What makes a better antibody Fv against a Spirochaetota response regulator

The target is a two-component system response regulator from Spirochaetota, possibly one domain of it: MIRGLIVDDAAIMRLRLREILEPRYEIVAEAGDGNEAIEMYDRYKPDFITLDISMPNTNGMEALEILMQRTPPPRIIIVSAVGQQRLVIKALQGGAKDFVIKPFESPRVLKAVERVMSNGTNPG

The starting Fv, numbered sequentially along each chain: VH: EVKLEESGGGLVQPGGSMKLSCATSGFDFDNYLIDWVRQSPEKGLEWVAEILTVSLGSATYYAESVKGRFTISRDDSKRRVYLQMNTLRAEDTGIYYCTGRSITKEPMQYWGQGTLVTVSA VL: DVVMTQTPLSLPVSLGNQASISCRSSQSLVSSTGTNYLHWYLQKPGQSPKLLIYKASNRASGVPDRFSGSGSGTDFTLKISRVEAEDLGVYFCSQDYYEDITFGSGTKLEIK

Modelled complex:
């Protein structure tokens, strides 16, 4: 079963993503900031990560950069707010595989995970 | 092969209008941001405007010097980007390049050959 | 606005010698993780600019290894270890860390 990590500083957002993803995927951990995301990734080694880059501390992009140095690098889906599209671009250039913009719907989130897990053109 | 080709430049009087076109080919239009950058002897290279992919809502951004006067747009069916320039001033004179940069790779990787815009009485 | 200051504005050099170009930013371009959003372009005579170095030190595809970039924060350097005739042109630094994208005024590399 494909295993995921949800990263968002808002418990309500983590709950919504878990509700969307748990019917199809195993959510093995959650994280509230970038440092916790790195710790949870190293401990549980999930297949994918949903990473919110709109977190009020500035370490979401730092976490992405650190995680992308892992071997193999994780498959990361960016979660972002409207108005942060340039930050999404920087994250994709840093190695993220897909993105969703808040507010998000269940089909879009599930499609993002399906795409990043089925596309074998990028190692990881 | 990636190609960008600008057209629509020429001579125009101050206060006039002009529309530039950027024809694109050889890349996934949904994976590239398009920017307009101009070049003049006085100011060198100057970023003018950017339009993001449809997947990013075709969001637009403008340099302060052109806000309210210039409009960047895209036509995905024709794989073209446009720059509508209104209320032109002498300081808008220069060579206008369209540039492509991948949302996943290097900044401003592809440049067209440029089109000359001259704003003169 | 972020001002990018290049020195020198003109750099005459003998073929085979090293060239060194400085770019100074009015604001820091380094992220909290050490990534520098500073890029270098070369514009050869009669051509449009071409990406040379991105994120301070990474060579763009097809760029010879005689080109190297270094620096962090506000001070950056482009080096050409052995200048060749095809390296002549104007070199621009650029930042895209902030909302405005800005360029340096250029350094013209010329044969001495």
């Amino acid at each position: 079963m494909i295993r995921g990590l949800i990263v968002d500083d808002a418990a309500i957002m983590r709950l919504r993503l878990r509700e969307i993803l748990e019917p199809r995927y195993e959510i093995v951990a959650e994280a509230g900031d970038g440092n916790e995301a790195i710790e949870m990734y190293d401990r549980y080694k999930p297949d994918f990560i949903t990473l919110d880059i709109s977190m009020p501390n500035t370490n979401g992009m730092e976490a992405l950069e650190i995680l992308m140095q892992r071997t193999p690098p994780p498959r990361i889906i960016i979660v972002s707010a409207v108005g942060q599209q340039r930050l999404v671009i920087k994250a994709l250039q840093g190695g993220a595989k897909d993105f969703v913009i808040k507010p998000f719907e269940s089909p879009r989130v599930l499609k993002a995970v399906e795409r990043v897990m089925s596309n074998g053109t990028n190692p990881g | 092969e990636v190609k960008l080709e600008e057209s629509g430049g020429g001579l125009v009087q101050p206060g006039g209008s002009m529309k530039l076109s950027c024809a694109t080919s050889g890349f996934d239009f949904d994976n590239y941001l398009i920017d307009w950058v101009r070049q003049s002897p006085e100011k060198g290279l100057e970023w003018v405007a950017e339009i993001l992919t449809v997947s990013l809502g075709s969001a637009t951004y403008y340099a302060e010097s052109v806000k309210g006067r210039f409009t960047i747009s895209r036509d995905d069916s024709k794989r073209r980007v446009y720059l509508q320039m209104n209320t032109l001033r002498a300081e808008d004179t220069g060579i206008y390049y369209c540039t492509g940069r991948s949302i996943t790779k290097e900044p401003m990787q592809y440049w067209g050959q440029g089109t000359l815009v001259t704003v003169s009485a | 606005d972020v001002v990018m200051t290049q020195t020198p504005l003109s750099l005459p050099v003998s073929l085979g010698n090293q060239a060194s170009i400085s770019c100074r930013s009015s604001q820091s371009l380094v992220s909290s993780t050490g990534t520098n959003y500073l890029h270098w372009y070369l514009q050869k005579p009669g051509q449009s600019p071409k990406l040379l170095i991105y994120k301070a030190s990474n060579r763009a595809s097809g760029v010879p290894d005689r080109f190297s970039g270094s620096g962090s924060g506000t001070d950056f350097t482009l080096k050409i270890s052995r200048v060749e005739a095809e390296d002549l042109g104007v070199y621009f630094c650029s930042q895209d860390y902030y909302e405005d994208i800005t360029f340096g005024s250029g350094t013209k590399l010329e044969i001495k």

All structures and binding effects here are computed rather than measured, and they may be mistaken.

The first candidate is VH p.Leu56Val, in CDR-H2. The starting design has no reliable placement on the target, so the leucine has no known partners. Following the substitution, the complex is predicted to be less stable. The variant has no reliable placement either, leaving no contacts to explain the result.

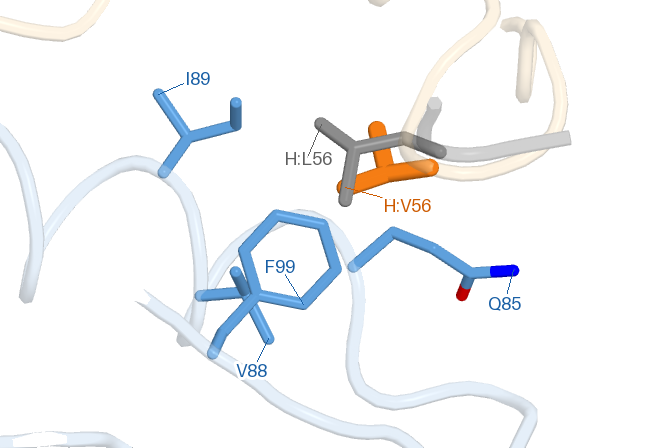
VH p.Leu56Val near target Gln85, Val88, Ile89 and Phe99, with old side chains gray, new ones orange and target residues blue. Dashes in these pictures mark polar contacts in a single prediction; the text goes by what most predictions agree on, which may be fewer bonds.

VH p.Gly57Leu changes the neighboring glycine, also without known partners. It leaves the Fv a far stronger predicted binder. The complex now has a defined arrangement, with VH Leu57 against target Ile101, and the added hydrophobic surface probably helps anchor the loop. This becomes the best design so far.

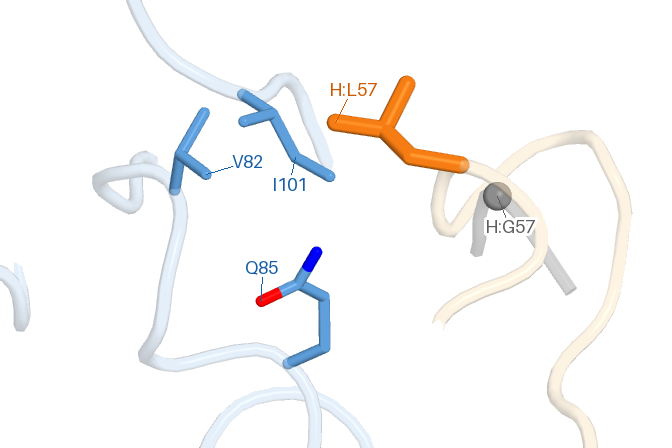
VH p.Gly57Leu with target Val82, Gln85 and Ile101.

Next is VH p.Glu50Asp + p.Ser55Asn, both in CDR-H2. Glu50 forms a salt bridge with target Arg86, while Ser55 grazes target Phe99 and Ile101. The pair weakens predicted binding and is dropped. Asp50 keeps the bridge, and Asn55 packs against target Phe99 and Gly124, hydrogen bonding to the latter's backbone. These contacts do not explain the loss.

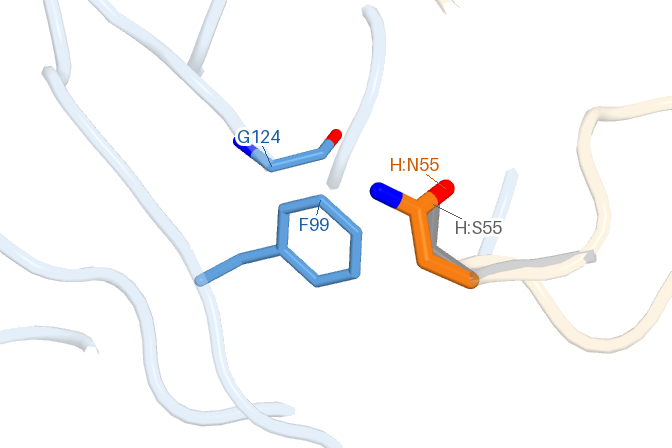
VH p.Ser55Asn with target Phe99 and Gly124.

VH p.Leu57Asn + p.Thr104Asp replaces the leucine on target Ile101 and a CDR-H3 threonine that brushes target Leu92 and Gln93. The modelled complex is less stable, so neither is kept. Asn57 only skims target Gln85 and Ile101, and Asp104 lies against target Leu92. Both put polar groups beside hydrophobic ones, so either could be responsible.

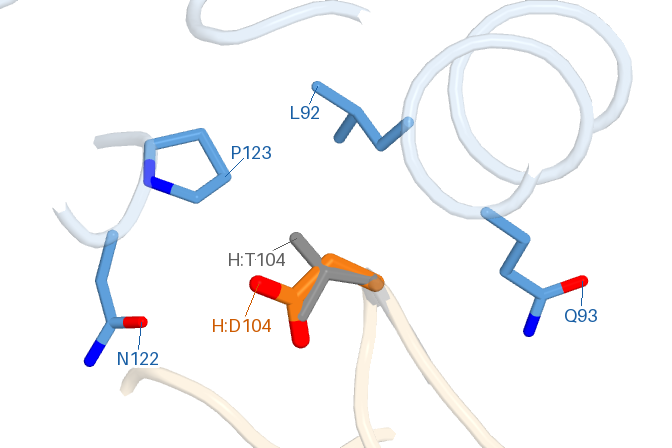
VH p.Thr104Asp with target Leu92, Gln93, Asn122 and Pro123.

VH p.Leu57Gly + VL p.Tyr97Lys removes the side chain on target Ile101 and changes a CDR-L3 tyrosine in slight contact with target Lys90. The result is a far weaker predicted binder, which is discarded. VL Lys97 keeps that slight contact, but VH Gly57 holds nothing steadily. VH Leu56 also loses its backbone hydrogen bond to target Gln85, and VL Ser32 its packing on target Glu62. Restoring the original glycine is the likely cause.

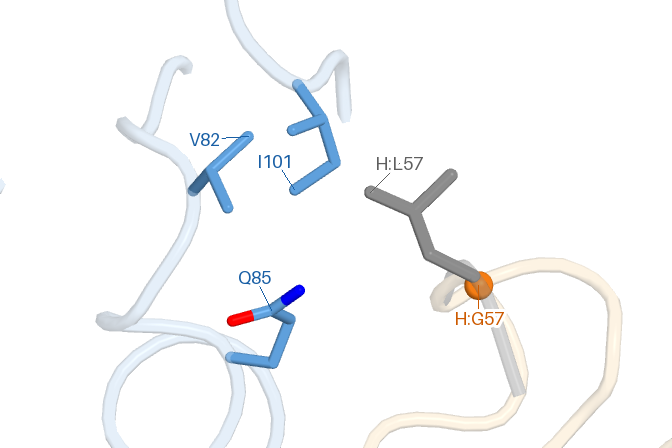
VH p.Leu57Gly with target Val82, Gln85 and Ile101.

VL p.Tyr97Lys now comes alone, replacing the tyrosine that grazes target Lys90. It improves predicted binding and joins the best design so far. The lysine hardly touches Lys90 either, so contacts do not explain the gain. The result does point to the glycine as the cause of the preceding loss.

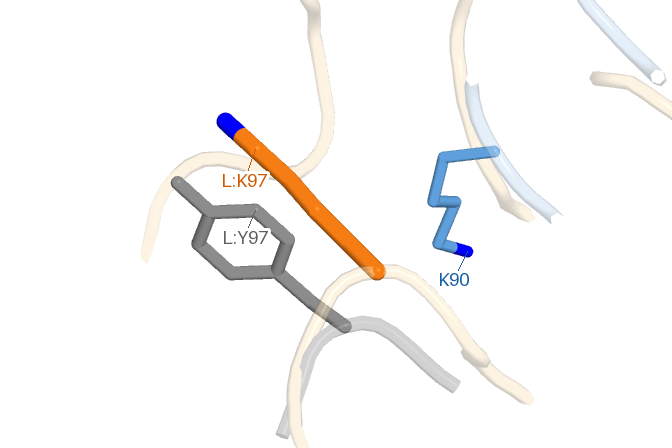
VL p.Tyr97Lys with target Lys90.

Consider VH p.Leu52Val + VL p.Glu99Arg. The CDR-H2 leucine rests on target Gln85 and Ile89, and the backbone of the CDR-L3 glutamate hydrogen bonds to target Arg86. After these substitutions, the computed complex is far less stable and has no dependable arrangement. Valine may fall short of its partners, or the new arginine may repel target Arg86. Both are dropped.

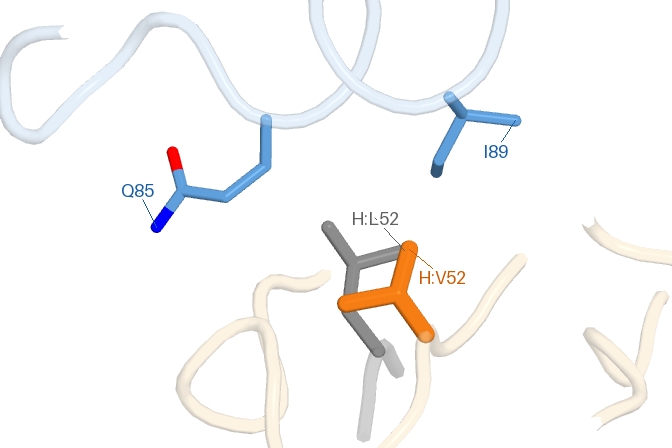
VH p.Leu52Val with target Gln85 and Ile89.

VH p.Leu56Thr alters a leucine that now sits against target Gln85, Val88, Ile89 and Phe99, its backbone hydrogen bonded to Gln85. This makes the Fv a much weaker predicted binder, with no reliable placement. Threonine is shorter, polar and branched at the beta carbon, and probably fills this largely hydrophobic patch poorly. Leucine stays.

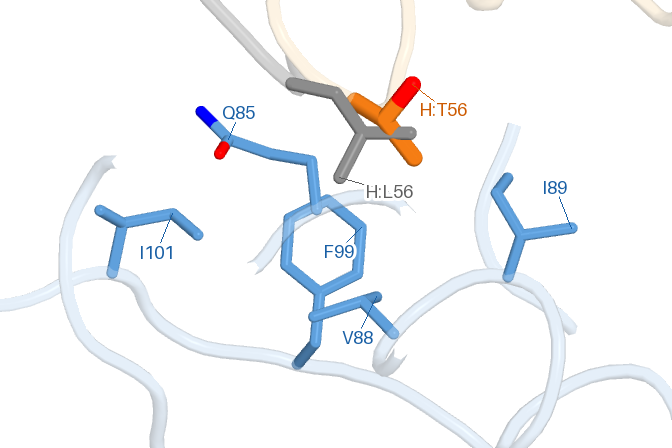
VH p.Leu56Thr with target Gln85, Val88, Ile89, Phe99 and Ile101.

VH p.Leu56Tyr + p.Ala59Ser changes the same leucine and a CDR-H2 alanine that just reaches target Gln85. The pair greatly weakens predicted binding and is not kept. Again no defined complex emerges. Tyrosine's hydroxyl-bearing ring may suit the patch badly, though the serine could contribute.

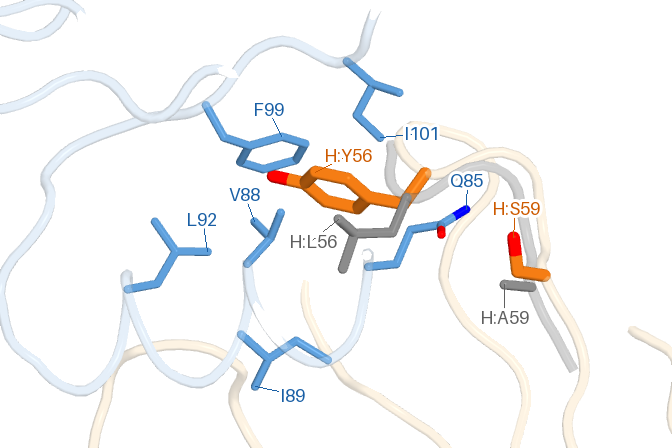
VH p.Leu56Tyr + p.Ala59Ser, superposed on the preceding best design, with target Gln85, Val88, Ile89, Leu92, Phe99 and Ile101.

VH p.Leu57Ile + VL p.Thr33Asp replaces the leucine on target Ile101 and a CDR-L1 threonine on target Glu65. The complex is predicted to be far less stable, and both are dropped. The Fv sits differently, with VH Ile57 against target Arg108 and Lys111 and VL Asp33 in a salt bridge with target Lys90. Repulsion from Glu65, or isoleucine's different branching, may disfavor the earlier arrangement.

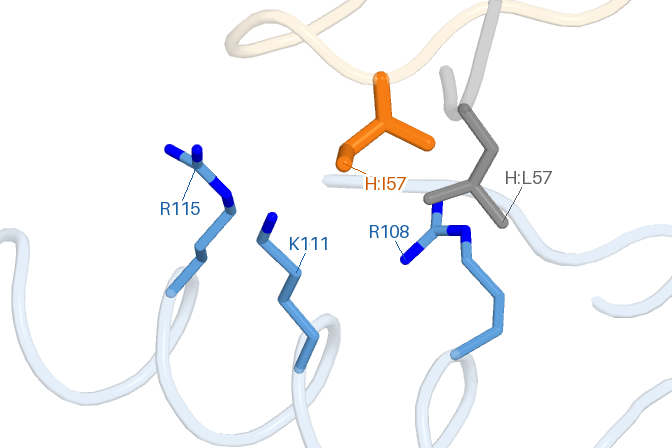
VH p.Leu57Ile in superposed designs, with target Arg108, Lys111 and Arg115.

VH p.Ser55Glu + p.Leu56Phe changes the serine grazing target Phe99 and Ile101 and the leucine on the hydrophobic patch. It leaves a weaker predicted binder and is set aside. Phe56 keeps the leucine's contacts and adds target Leu92, so a ring can be accommodated. Glu55 packs against target Phe99 and forms a salt bridge with target Arg115, but approaches the negative target Asp98. Either that repulsion or the ring's bulk could be the cost.

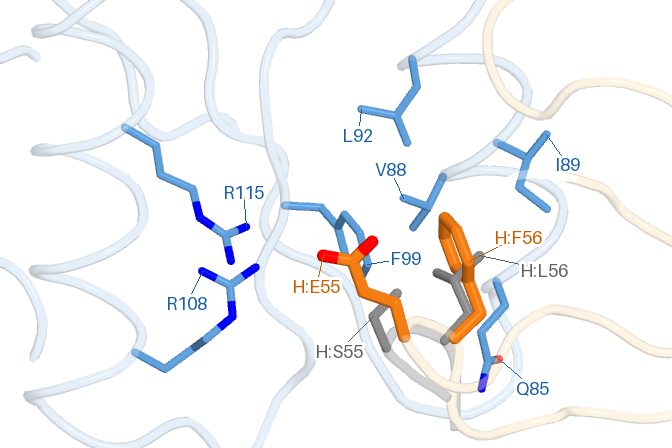
VH p.Ser55Glu + p.Leu56Phe with target Gln85, Val88, Ile89, Leu92, Phe99, Arg108 and Arg115.

VH p.Ile103Arg replaces a CDR-H3 isoleucine lying on target Ile89 and Leu92. It sharply weakens predicted binding, so isoleucine stays. Arginine keeps those partners and hydrogen bonds to the backbone of target Pro123. That bond probably cannot repay the cost of bringing a charge onto hydrophobic surface.

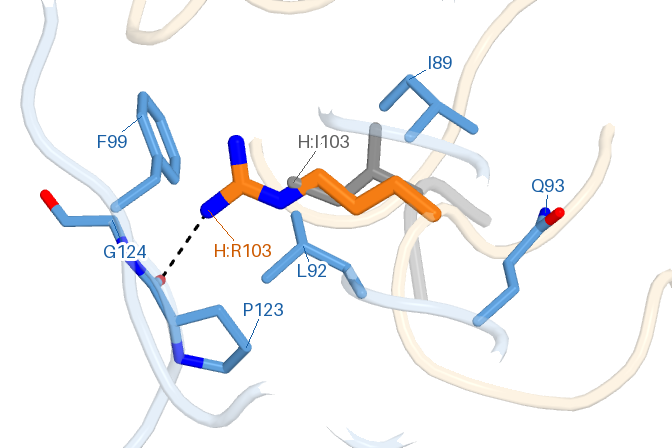
VH p.Ile103Arg with target Ile89, Leu92, Gln93, Phe99, Pro123 and Gly124.

VH p.Leu56Val returns, now with the leucine seated on target Gln85, Val88, Ile89 and Phe99. Following the substitution, the modelled complex is far less stable and lacks a dependable arrangement, so leucine is retained. Valine is nonpolar yet fares like threonine, which suggests that reach and shape matter here as well as hydrophobicity.

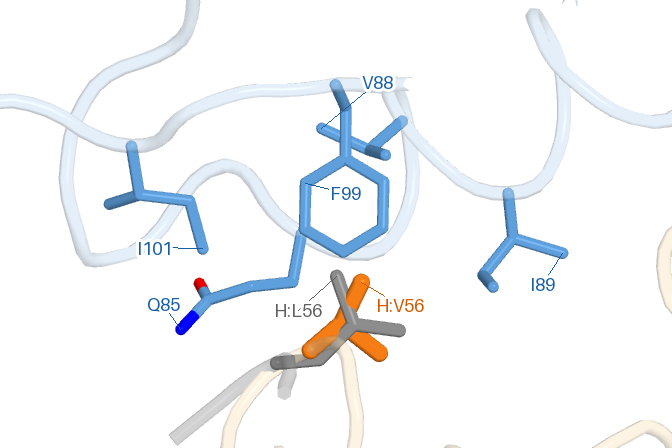
VH p.Leu56Val with target Gln85, Val88, Ile89, Phe99 and Ile101.

In VH p.Lys105Arg + VL p.Thr33Val, the CDR-H3 lysine's backbone hydrogen bonds to target Gln93, and the threonine rests on target Glu65. The pair makes the Fv a stronger predicted binder, giving a new best design so far. VH Arg105 has no lasting contact, but VL Val33 lies against target Glu62 and Glu65, and VH Glu106 now meets target Gln93. Broader packing may explain the gain, though neither substitution can take sole credit.

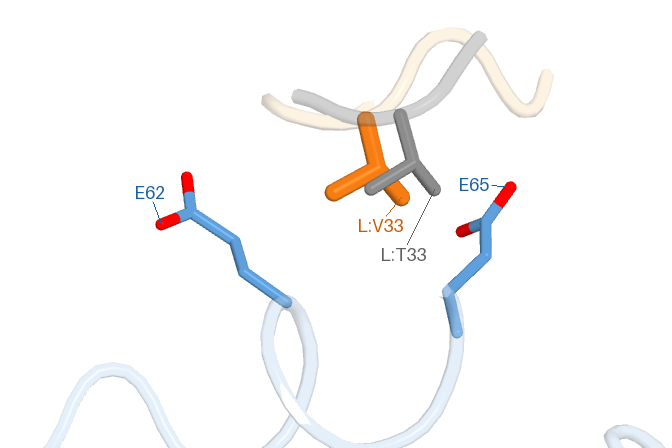
VL p.Thr33Val in superposed designs, with target Glu62 and Glu65.

VL p.Ser32Val changes the adjacent CDR-L1 serine, which hydrogen bonds to target Glu62. It weakens predicted binding and is dropped. Valine packs against the glutamate but has no hydroxyl, so the lost hydrogen bond is the likely cost.

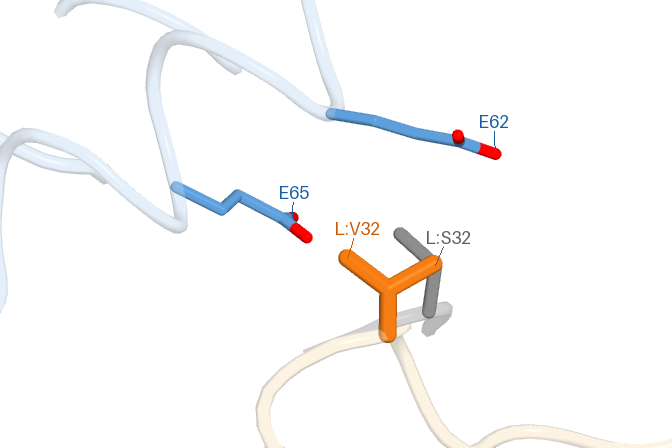
VL p.Ser32Val in superposed designs, with target Glu62 and Glu65.

VH p.Thr104Tyr + p.Glu106Pro replaces the threonine brushing target Leu92 and Gln93 and the glutamate resting on Gln93. The computed complex is more stable, and both enter the best design so far. Tyr104 packs against target Leu92, Asn122 and Pro123 and hydrogen bonds to target Asp98, while Pro106 only skims Gln93. The backbones of VH Ile103 and Tyr104 now bond to Gln93, VH Arg105 bonds to its backbone, and VH Ser55 settles on target Phe99. The ring plausibly adds contact while proline stiffens the loop, but their shares are unknown.

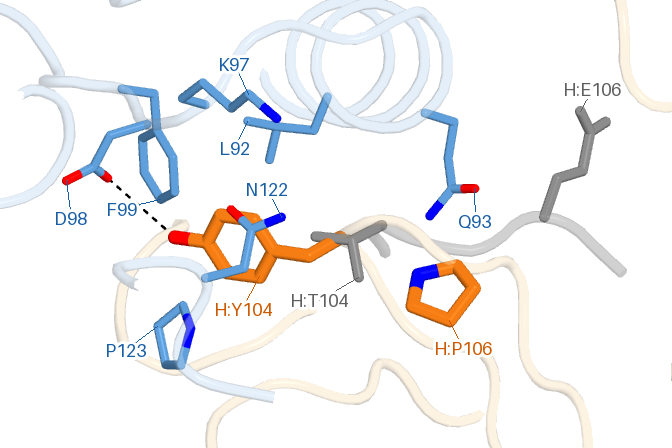
VH p.Thr104Tyr + p.Glu106Pro with target Leu92, Gln93, Lys97, Asp98, Phe99, Asn122 and Pro123.

VH p.Ile103Leu + p.Tyr104Gly changes the isoleucine on target Ile89 and Leu92 and the tyrosine spanning target Leu92, Asp98, Asn122 and Pro123. It leaves a far weaker predicted binder and is discarded. Leu103 keeps Leu92 and a backbone bond to target Gln93 but loses Ile89. Gly104 makes only glancing contacts, and VH Arg105 stops packing on Gln93. VH Leu57 regains target Ile101 and VL Ser32 bonds to target Glu62, but the lost CDR-H3 packing probably outweighs this.

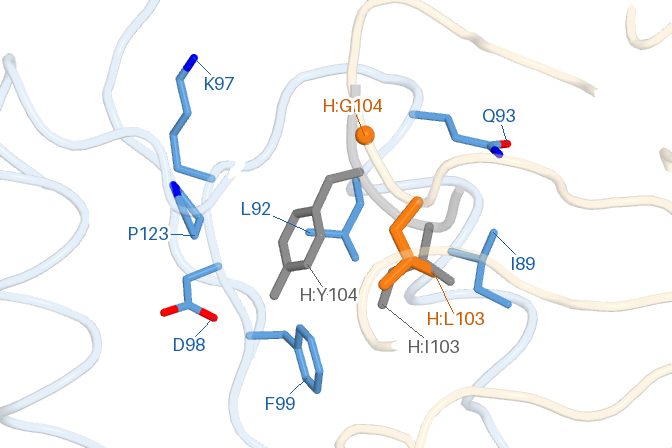
VH p.Ile103Leu + p.Tyr104Gly with target Ile89, Leu92, Gln93, Lys97, Asp98, Phe99 and Pro123.

The best design overall carries VH p.Gly57Leu + p.Thr104Tyr + p.Lys105Arg + p.Glu106Pro and VL p.Thr33Val + p.Tyr97Lys. It is predicted to bind far better than the start, through a confidently modelled interface.

Its sequence is: VH: EVKLEESGGGLVQPGGSMKLSCATSGFDFDNYLIDWVRQSPEKGLEWVAEILTVSLLSATYYAESVKGRFTISRDDSKRRVYLQMNTLRAEDTGIYYCTGRSIYRPPMQYWGQGTLVTVSA VL: DVVMTQTPLSLPVSLGNQASISCRSSQSLVSSVGTNYLHWYLQKPGQSPKLLIYKASNRASGVPDRFSGSGSGTDFTLKISRVEAEDLGVYFCSQDKYEDITFGSGTKLEIK

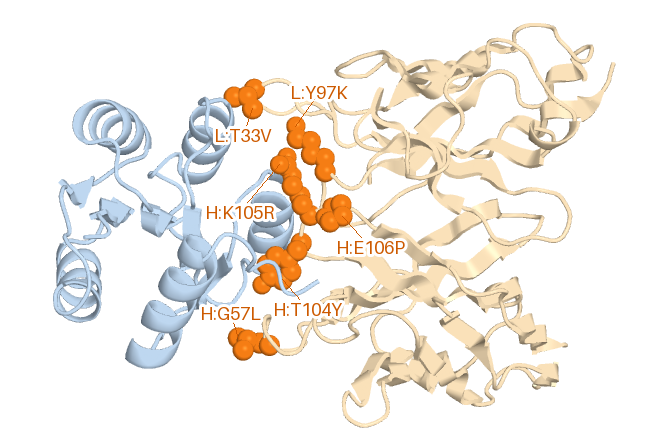
The whole final complex, target pale blue and Fv pale orange, with side chains that differ from the start as orange spheres.

The predictions favor well-fitted hydrophobic side chains along the target helix from Gln85 to Gln93 and beside target Phe99. Leucine at VH 56 and isoleucine at VH 103 have the clearest support, alongside leucine at VH 52. Leucine at VH 57 gives the largest gain, resting first on target Ile101 and finally on target Val82. Tyrosine at VH 104, introduced with proline at VH 106, offers both a ring for packing and a hydroxyl for target Asp98.

Around this core, the favored design has polar partners: VH Glu50 for target Arg86, the CDR-H3 backbone and VH Arg105 for target Gln93, and the CDR-L3 backbone for target Arg86 and Lys90. Near target Glu62 and Glu65, it keeps serines at VL 31 and 32 and valine at VL 33. Lysine is preferred to tyrosine at VL 97, for reasons the contacts do not reveal.

The predictions argue against short beta-branched residues at VH 56, glycine at VH 57, arginine at VH 103 and valine at VL 32. Paired substitutions also suggest caution with glycine at VH 104 and with acids near target Glu65 or Asp98. A new hydrogen bond or salt bridge does not ensure better predicted binding, particularly when it disturbs hydrophobic packing.